Mutations in a minibinder against an Aquificota protein

The starting design was a helical minibinder of 77 residues, modelled against the pyridoxamine 5'-phosphate oxidase putative domain-containing protein from Aquificota.

Target sequence: MLPKDVIDLMKNLGVFPVVIGTVDAQANQHITFITWIYPVNENTLRFAVSSKAKTSENIRETGKVAIQIFAPDKSLTCYGNAKEIISKIEGVPFDVSVFELKIDKVENSLFPGSTITGTIPFAHTGKILKMAELDEKVMSAVRGE

Starting design: SSKAERDQRRLVRSLFKYGTPEETLAILQDIIIALEFEIQDLQQGGRSPGHTLAEAKEMLEIAEKALATALALIAAQ

Here is the predicted structure of the unmutated complex.
């Protein structure tokens, strides 16, 4: 189960950079980077991905997801199965899907004698106001608002 | 002027007749954002109906030039 301090951190930052791993039906793995993620509770993450992304195709095909979270003093891998809960978010410039991950297991990979000192740094570098507007529209749908 | 430049100007003029300058800029920015995400999806093994990666990159170049032209036309008032 996700620790409360990680849940609170993710909620406070809004968008939150994570690494996401998926597999297709032939067990080919795919790793990428997403930011539109929200901890509904200790066992449930909701996130958004471009509807045509390989990540989205893999989730529809197999449901298998691993999400890696880096936060102060935390290196957590969330394993589980996800399903699509919104096929297309309204009011955004391209097709974005929302998925819900039910977490089966959380592993801490932080080894002795070392720690994670912060979150993954992230910033928009172009069309900053438009990208912030997109983030808010997408995250509103992800949160269920 | 080249064919690409003429097509770009035609696109910008067409968009201006549908709304205010602010509305036109917003539409062009949305088109560019959508193309940028489509290109990323194609590069990462996703799918896009009817477009190759090369076609999507060409469309992005046209849309970016159209935005620059629209900004220049607005600034020249």
């Amino acid at each position: 189960m996700l620790p409360k301090d990680v849940i609170d951190l993710m909620k406070n930052l809004g968008v939150f950079p994570v690494v996401i791993g998926t597999v297709d039906a032939q067990a080919n793995q795919h790793i990428t980077f997403i930011t539109w993620i929200y901890p509904v509770n200790e066992n449930t993450l909701r996130f958004a991905v471009s509807s045509k992304a390989k990540t989205s195709e893999n989730i529809r095909e197999t449901g298998k997801v691993a999400i890696q979270i880096f936060a102060p003093d935390k290196s957590l891998t969330c394993y589980g199965n996800a399903k699509e809960i919104i096929s297309k978010i309204e009011g955004v410039p391209f097709d974005v899907s929302v998925f819900e991950l039910k977490i089966d297991k959380v592993e801490n990979s932080l080894f002795p004698g070392s720690t994670i000192t912060g979150t993954i740094p992230f910033a928009h570098t172009g069309k900053i106001l438009k990208m912030a507007e997109l983030d808010e529209k997408v995250m509103s749908a992800v949160r269920g608002e | 002027s080249s064919k690409a430049e003429r097509d770009q100007r035609r696109l910008v003029r067409s968009l201006f007749k549908y709304g205010t300058p602010e509305e036109t800029l917003a539409i062009l920015q949305d088109i560019i954002i959508a193309l940028e995400f489509e290109i990323q999806d194609l590069q990462q093994g996703g799918r896009s109906p009817g477009h190759t990666l090369a076609e999507a990159k060409e469309m992005l170049e046209i849309a970016e030039k159209a935005l620059a032209t629209a900004l220049a036309l607005i600034a020249a008032q």

Every structure and binding outcome described here was computed, and none was measured.

The binder lay with its second helix along the target. At one end, its Gln29, Asp30, Ile32 and Glu36 gathered around target Lys127 and Lys130. In the middle, its Ile33 and Phe37 covered a hydrophobic patch formed by target Trp36, Phe94, Met131 and Leu134. At the other end, binder Asp41 and Gln44, with Arg47 and Pro49 in the following loop, met a polar region that included target His30, Thr32, Ser50, Lys52 and Glu57. Each step was made on the incumbent, the best design up to that point, and compared with it.

Step 1. D41N replaced a helix 2 aspartate that hydrogen-bonded to target Ser50 and rested against Lys52 and Ala53. Predicted outcome: loss of affinity. The variant could not be placed reliably on the target and was dropped. Asparagine is close to aspartate in size but neutral, which suggested that the charge mattered beside Ser50 and Lys52.

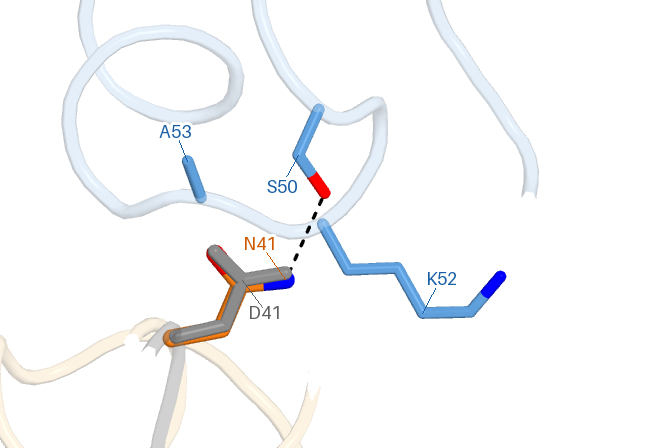
D41N beside target Ser50, Lys52 and Ala53, with the old side chain in gray, the new one in orange and target residues in blue. Throughout, dashed lines are the polar contacts of just the one model drawn; only those that persist from model to model count as bonds in the text.

Step 2. D30T changed the helix 2 aspartate that lay against target Pro93 and formed a salt bridge with Lys130. The computed verdict on the variant was strongly detrimental. No dependable binding mode emerged, and Asp30 stayed. Losing the salt bridge was a likely cause, and threonine's branched side chain is also less suited to a helix.

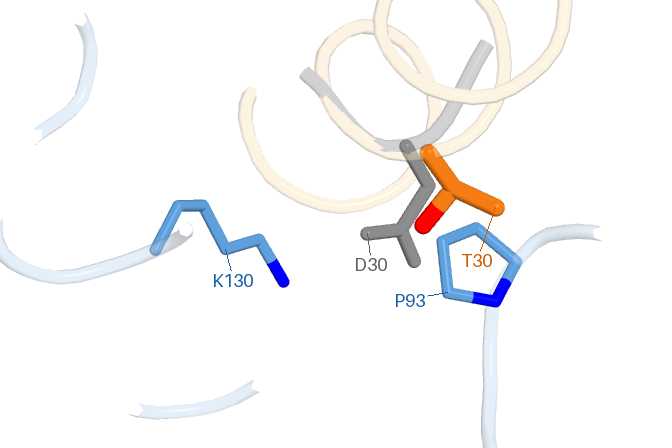
D30T laid onto the earlier design's pose, with target Pro93 and Lys130.

Step 3. D30Y put an aromatic ring at the same site by target Pro93 and Lys130. Modelled change in binding: a large decrease. The binder's placement was again uncertain, and the incumbent stood. A small and a large neutral residue had fared alike, pointing to the missing carboxylate as the shared problem.

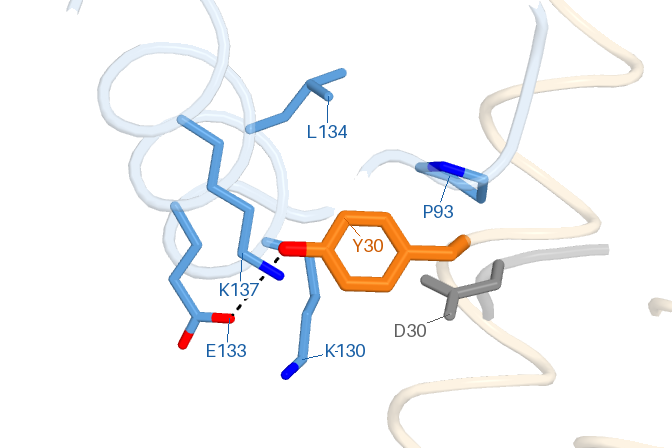
D30Y with target Pro93, Lys130, Glu133, Leu134 and Lys137.

Step 4. D41F exchanged the aspartate facing target Ser50, Lys52 and Ala53 for phenylalanine. The predicted outcome was a large loss of affinity, so Asp41 remained. There was no trustworthy complex to inspect. Phenylalanine lacks the charge, as asparagine does, and its bulk and inability to replace the hydrogen bond probably added to the cost.

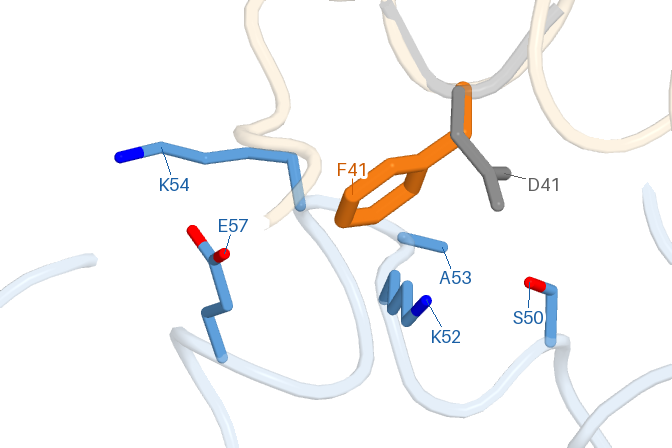
D41F superposed on the earlier design's pose, with target Ser50, Lys52, Ala53, Lys54 and Glu57.

Step 5. Q29D altered a helix 2 glutamine that leaned on target Lys130. The computed verdict was inconsequential, and the mutation was not kept. Asp29 touched both target Lys127 and Lys130 and formed a salt bridge with Lys127, while binder Glu36 lost its own bridge to that lysine. One ion pair appeared to have been traded for another.

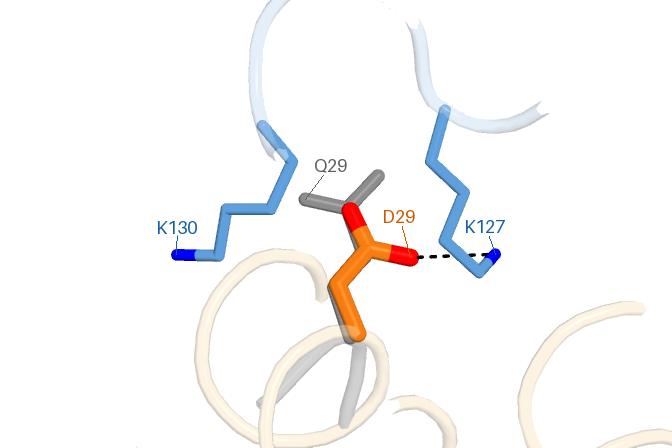
Q29D with target Lys127 and Lys130.

Step 6. L67E placed an acid on helix 3, where the leucine had made no lasting contact with the target. Modelled change in binding: an increase, making this variant the incumbent. Glu67 formed a salt bridge with target Lys127, and binder Glu36 again lost its bridge. This time binder Gln29 also settled against Lys127, and binder Ala26 gained a backbone hydrogen bond to target Lys130. Holding the lysine from another helix may have seated this end of the binder better.

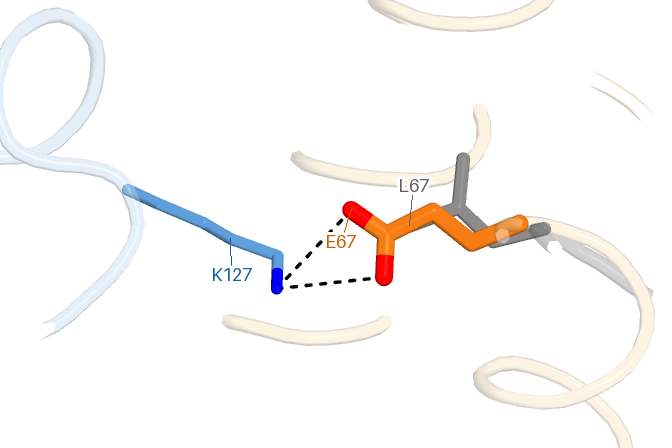
L67E with target Lys127.

Step 7. P49D replaced the binder's loop proline, which rested on target Lys52. Predicted outcome: a large gain of affinity. Asp49 preserved that contact and added a salt bridge to the same lysine, the probable source of the gain, although removing proline could also have relaxed the loop. The mutation was carried forward with L67E.

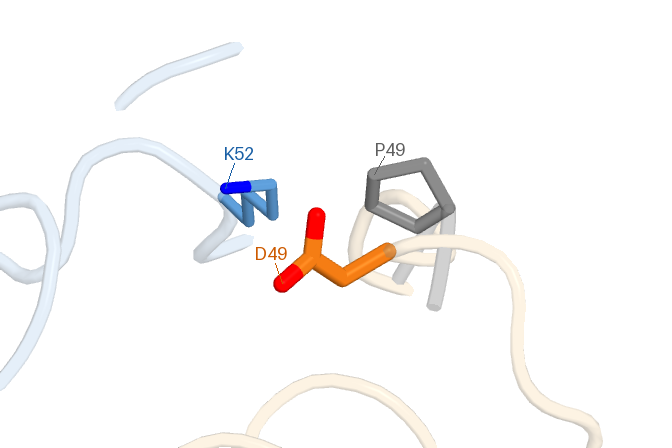
P49D with target Lys52.

Step 8. Q29D/I33W/D41E changed three helix 2 residues. Gln29 had touched target Lys127 and Lys130, Ile33 had nestled among those lysines, Phe94 and Met131, and Asp41 had hydrogen-bonded to target Ser50. The combination was predicted to be strongly detrimental and was discarded. No reliable arrangement of the complex was found. Tryptophan may have been too large for its site, or glutamate too long for the Ser50 bond, but their effects could not be separated.

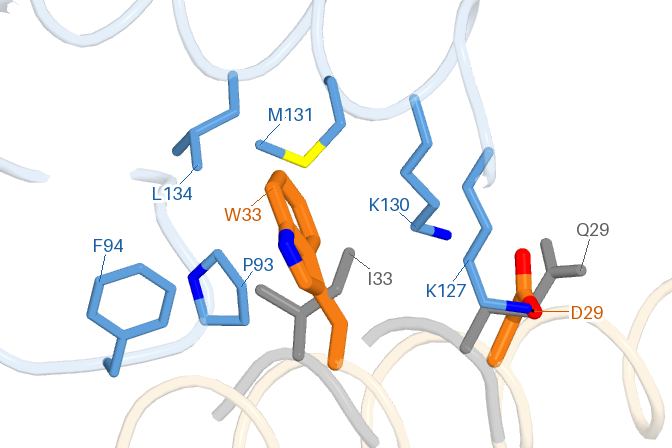
I33W and Q29D with target Pro93, Phe94, Lys127, Lys130, Met131 and Leu134.

Step 9. I32V trimmed one carbon from a helix 2 side chain lying against target Lys127. Computed binding decreased, and Ile32 was retained. Val32 still touched the lysine, so the contacts did not explain the result. The smaller residue may have covered less of the lysine's hydrocarbon stem.

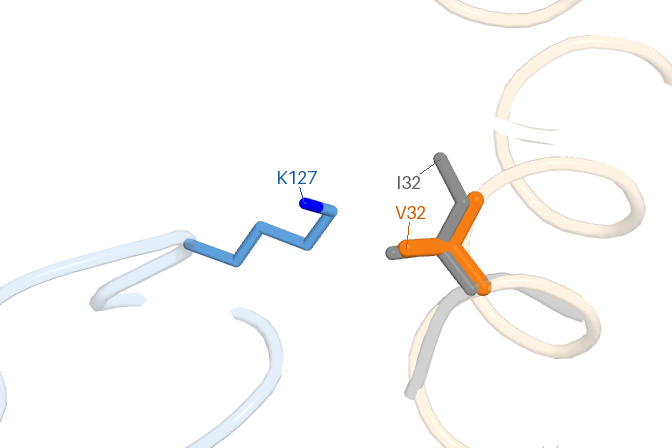
I32V with target Lys127.

Step 10. E67D shortened the helix 3 acid paired with target Lys127. Predicted outcome: loss of affinity. Asp67 kept the salt bridge, and binder Gln44 regained a backbone hydrogen bond to target His30 that had faded since the start. However, binder Ala26 lost its bond to target Lys130, and binder Ile33 and Arg47 no longer lay closely against target Lys127 and Glu57, respectively. Reaching the lysine with a shorter arm seemed to shift the binder, and Glu67 stayed.

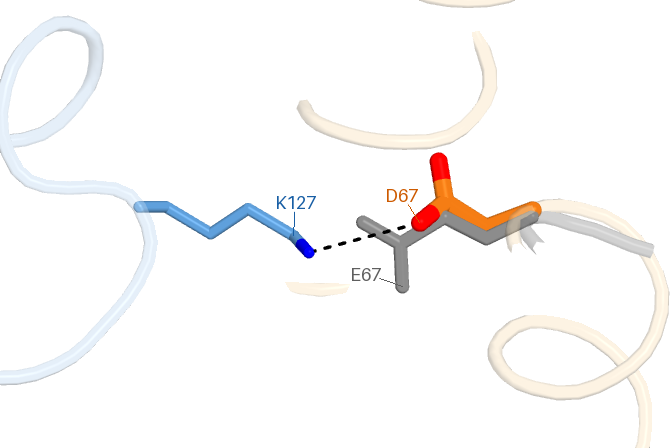
E67D with target Lys127.

Step 11. D49W substituted tryptophan for the loop aspartate that bridged to target Lys52. The computed verdict was detrimental, leaving the incumbent in place. Trp49 lay against target Lys52 and Asp95, but the salt bridge was gone, as was the contact between binder Ile33 and target Lys130. A broader surface apparently did not make up for the charge pair.

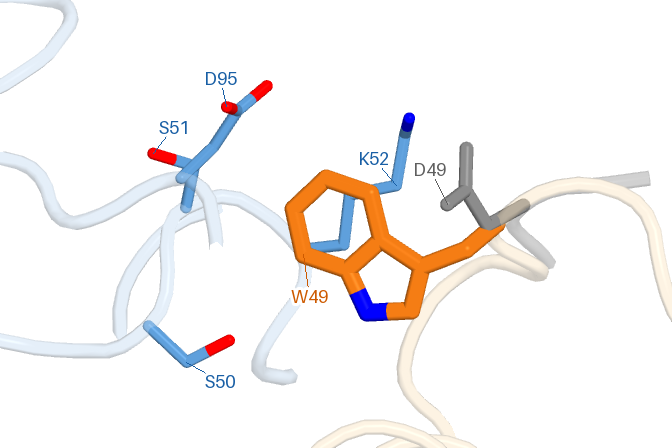
D49W with target Ser50, Ser51, Lys52 and Asp95.

Step 12. A26S/Q44E/A54E combined two mutations on helix 2 with one on helix 3. Ala26 had made a backbone hydrogen bond to target Lys130, Gln44 had only grazed target His30, Thr32 and Lys54, and binder Ala54 had no regular partner on the target. Modelled change in binding: an increase, and all three mutations entered the incumbent. Ser26 kept the backbone bond and added a side-chain hydrogen bond to Lys130, whereas neither glutamate gained a contact. The serine offered the most visible explanation, but extra negative charge near a lysine-rich surface could also have helped, and none of the three was tested alone.

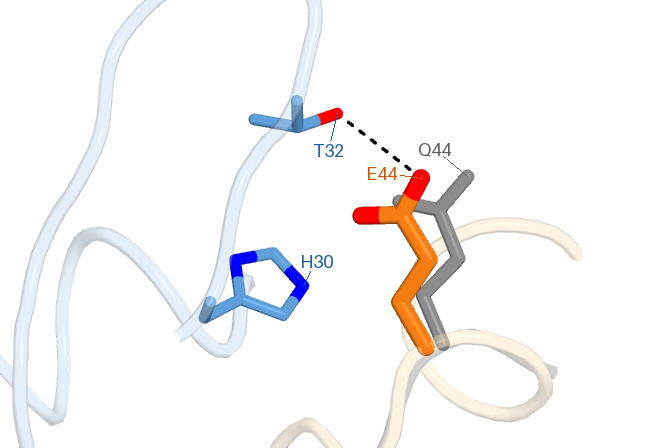
Q44E with target His30 and Thr32.

Step 13. V12I enlarged a helix 1 residue that had no persistent contact with the target. Predicted outcome: essentially no change in affinity. Ile12 likewise stayed out of the interface, presumably why this conservative mutation mattered so little. It was not carried forward.

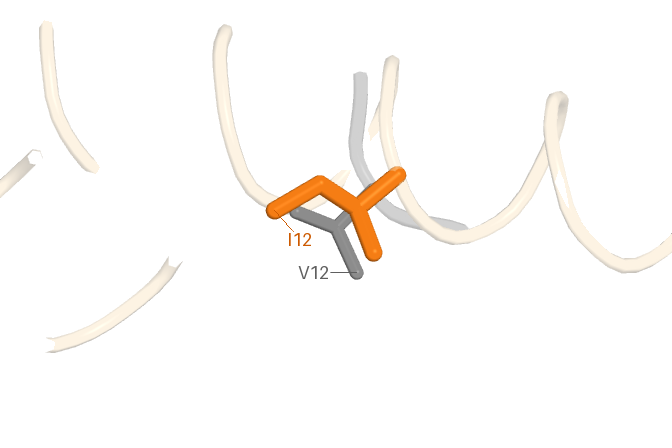
V12I, with no target residue near enough to be drawn.

Step 14. Q29E/E44D/R47Y involved both ends of the interface. Gln29 had rested on target Lys127 and Lys130, and Glu44 had brushed the edge of the site. Binder Arg47 had touched target Lys52, sharing a backbone-to-backbone hydrogen bond with it, and bridged to Glu57 while lying near the like charge of Arg60. The computed verdict was inconsequential, and the incumbent stood. Glu29 touched the same lysines, Asp44 made a backbone hydrogen bond to target His30, and Tyr47 kept the backbone bond and the contacts with Lys52 and Glu57. Giving up an attraction and a repulsion together may have roughly balanced out.

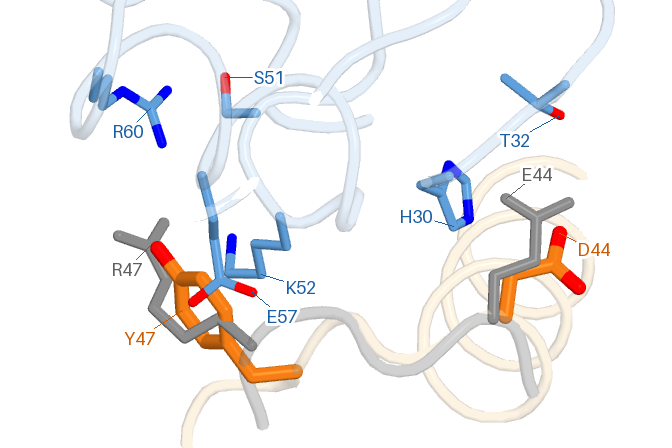
R47Y and E44D with target His30, Thr32, Ser51, Lys52, Glu57 and Arg60.

Step 15. I33Q put a polar amide in place of the helix 2 isoleucine tucked against target Lys127, Lys130 and Met131. Computed binding decreased sharply, and the variant was dropped. Gln33 touched target Leu134 instead, and binder Phe37 also came against that leucine. Binder Ser26 lost its hydrogen bonds to Lys130, and binder Ile32 left Lys127. A compact hydrophobic residue at position 33 seemed to anchor its neighbours as well.

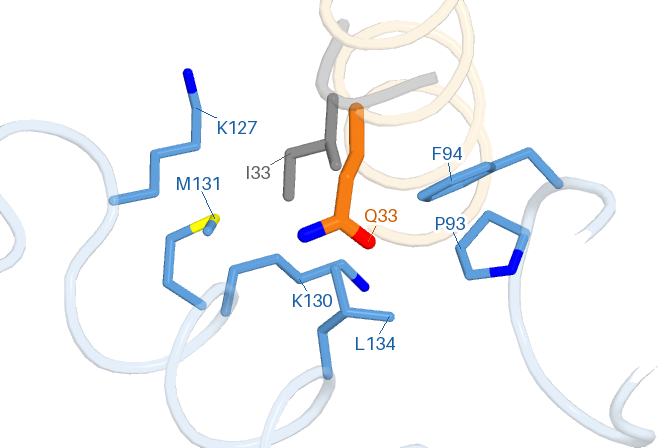
I33Q with target Pro93, Phe94, Lys127, Lys130, Met131 and Leu134.

Step 16. L11K/F37Y/E44Q changed Leu11, which sat outside the interface on helix 1, Phe37, which lay on target Trp36 and Phe94, and the peripheral Glu44. The predicted outcome was no appreciable change in affinity, so the set was not adopted. Tyr37 kept both aromatic partners, Lys11 found no steady partner, and Gln44 remained marginal. Binder Ile33 lost contact with target Lys130, and binder Arg47 came near the positive charge of target Lys52. The aromatic patch appeared to tolerate an added hydroxyl, at least in this combination.

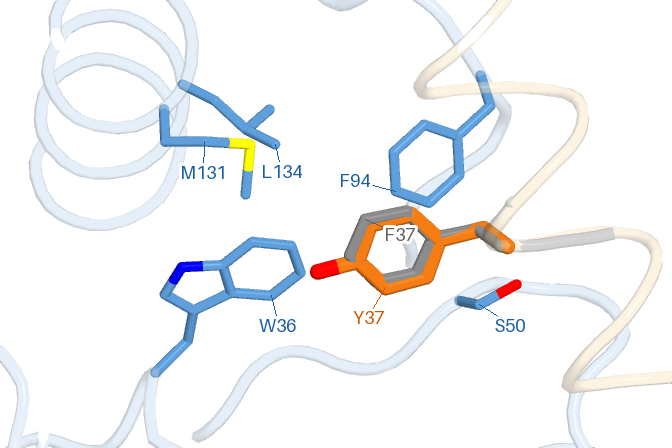
F37Y with target Trp36, Ser50, Phe94, Met131 and Leu134.

Step 17. S26E/E44K/R47M replaced the serine hydrogen-bonded to target Lys130, the glutamate skimming His30, Thr32 and Lys54, and the arginine paired with Glu57. The computed verdict was strongly detrimental, and the incumbent was kept. Glu26 formed a salt bridge with Lys130 but sat close to target Glu133, and Lys44 hydrogen-bonded to target Thr32. Met47 touched target Lys52 and Glu57 and had backbone hydrogen bonds to both, but no salt bridge. Repulsion from Glu133, the lost ion pair and a new positive charge near target Lys54 were all possible contributors.

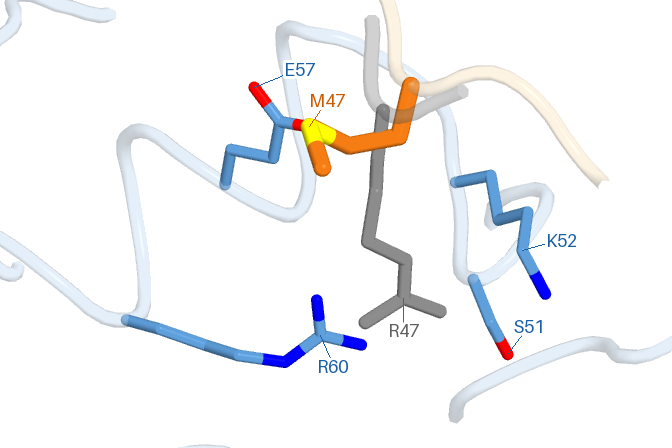
R47M with target Ser51, Lys52, Glu57 and Arg60.

Step 18. Q29K/D41G/E44H altered the glutamine against target Lys127 and Lys130, the aspartate at Ser50, Lys52 and Ala53, and the lightly engaged glutamate near His30. Modelled change in binding: a large decrease, and the set was discarded. Lys29 still touched both target lysines and His44 made a backbone hydrogen bond to target His30, but Gly41 held no stable contact. Removing Asp41 was a plausible cause given steps 1 and 4, though glycine's flexibility in a helix and a lysine placed among lysines may have added to it.

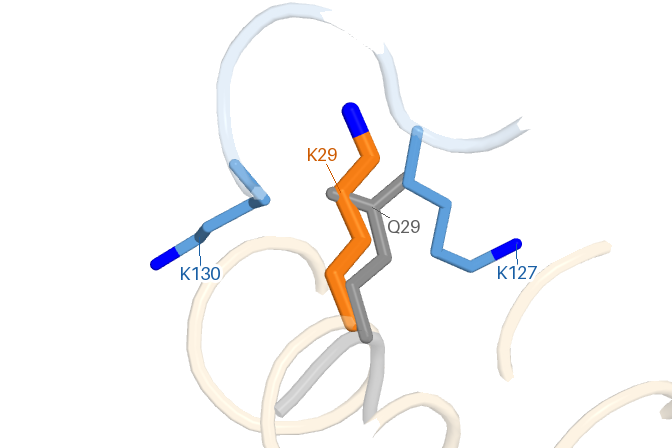
Q29K with target Lys127 and Lys130.

The best design was the incumbent from step 12, carrying A26S/Q44E/P49D/A54E/L67E. It was predicted to bind far better than the starting design, and its interface was modelled with confidence.

Final design: SSKAERDQRRLVRSLFKYGTPEETLSILQDIIIALEFEIQDLQEGGRSDGHTLEEAKEMLEIAEKAEATALALIAAQ

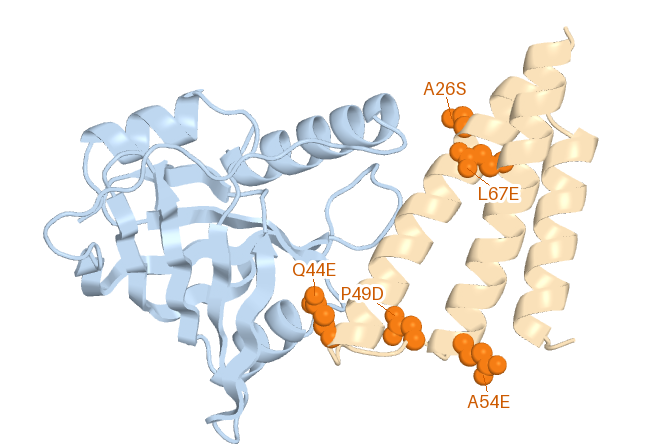
The whole final complex, with the target in pale blue, the binder in pale orange and the side chains that differ from the start as orange spheres.

Overall, the predictions favored a binder that met the target's lysines with well-placed acids on either side of a hydrophobic centre. Binder Asp30 paired with target Lys130, Asp49 with Lys52 and Glu67 with Lys127, where glutamate did better than the shorter aspartate. Binder Asp41 hydrogen-bonded to target Ser50, and even asparagine did not substitute for it. In the centre, the models favored isoleucine at binder positions 32 and 33, against the lysine stems and Met131, and accepted phenylalanine or tyrosine at 37, against target Trp36 and Phe94. Serine at 26 supplied a further hydrogen bond to Lys130, although its benefit was seen only alongside Q44E and A54E.

Binder positions 11, 12, 29, 44 and 47 tolerated some changes, mostly tested in combination. The changes to avoid, according to the predictions, were removing the charge at 30, 41 or 49, shortening the side chain at 32 or 67, and making position 33 polar.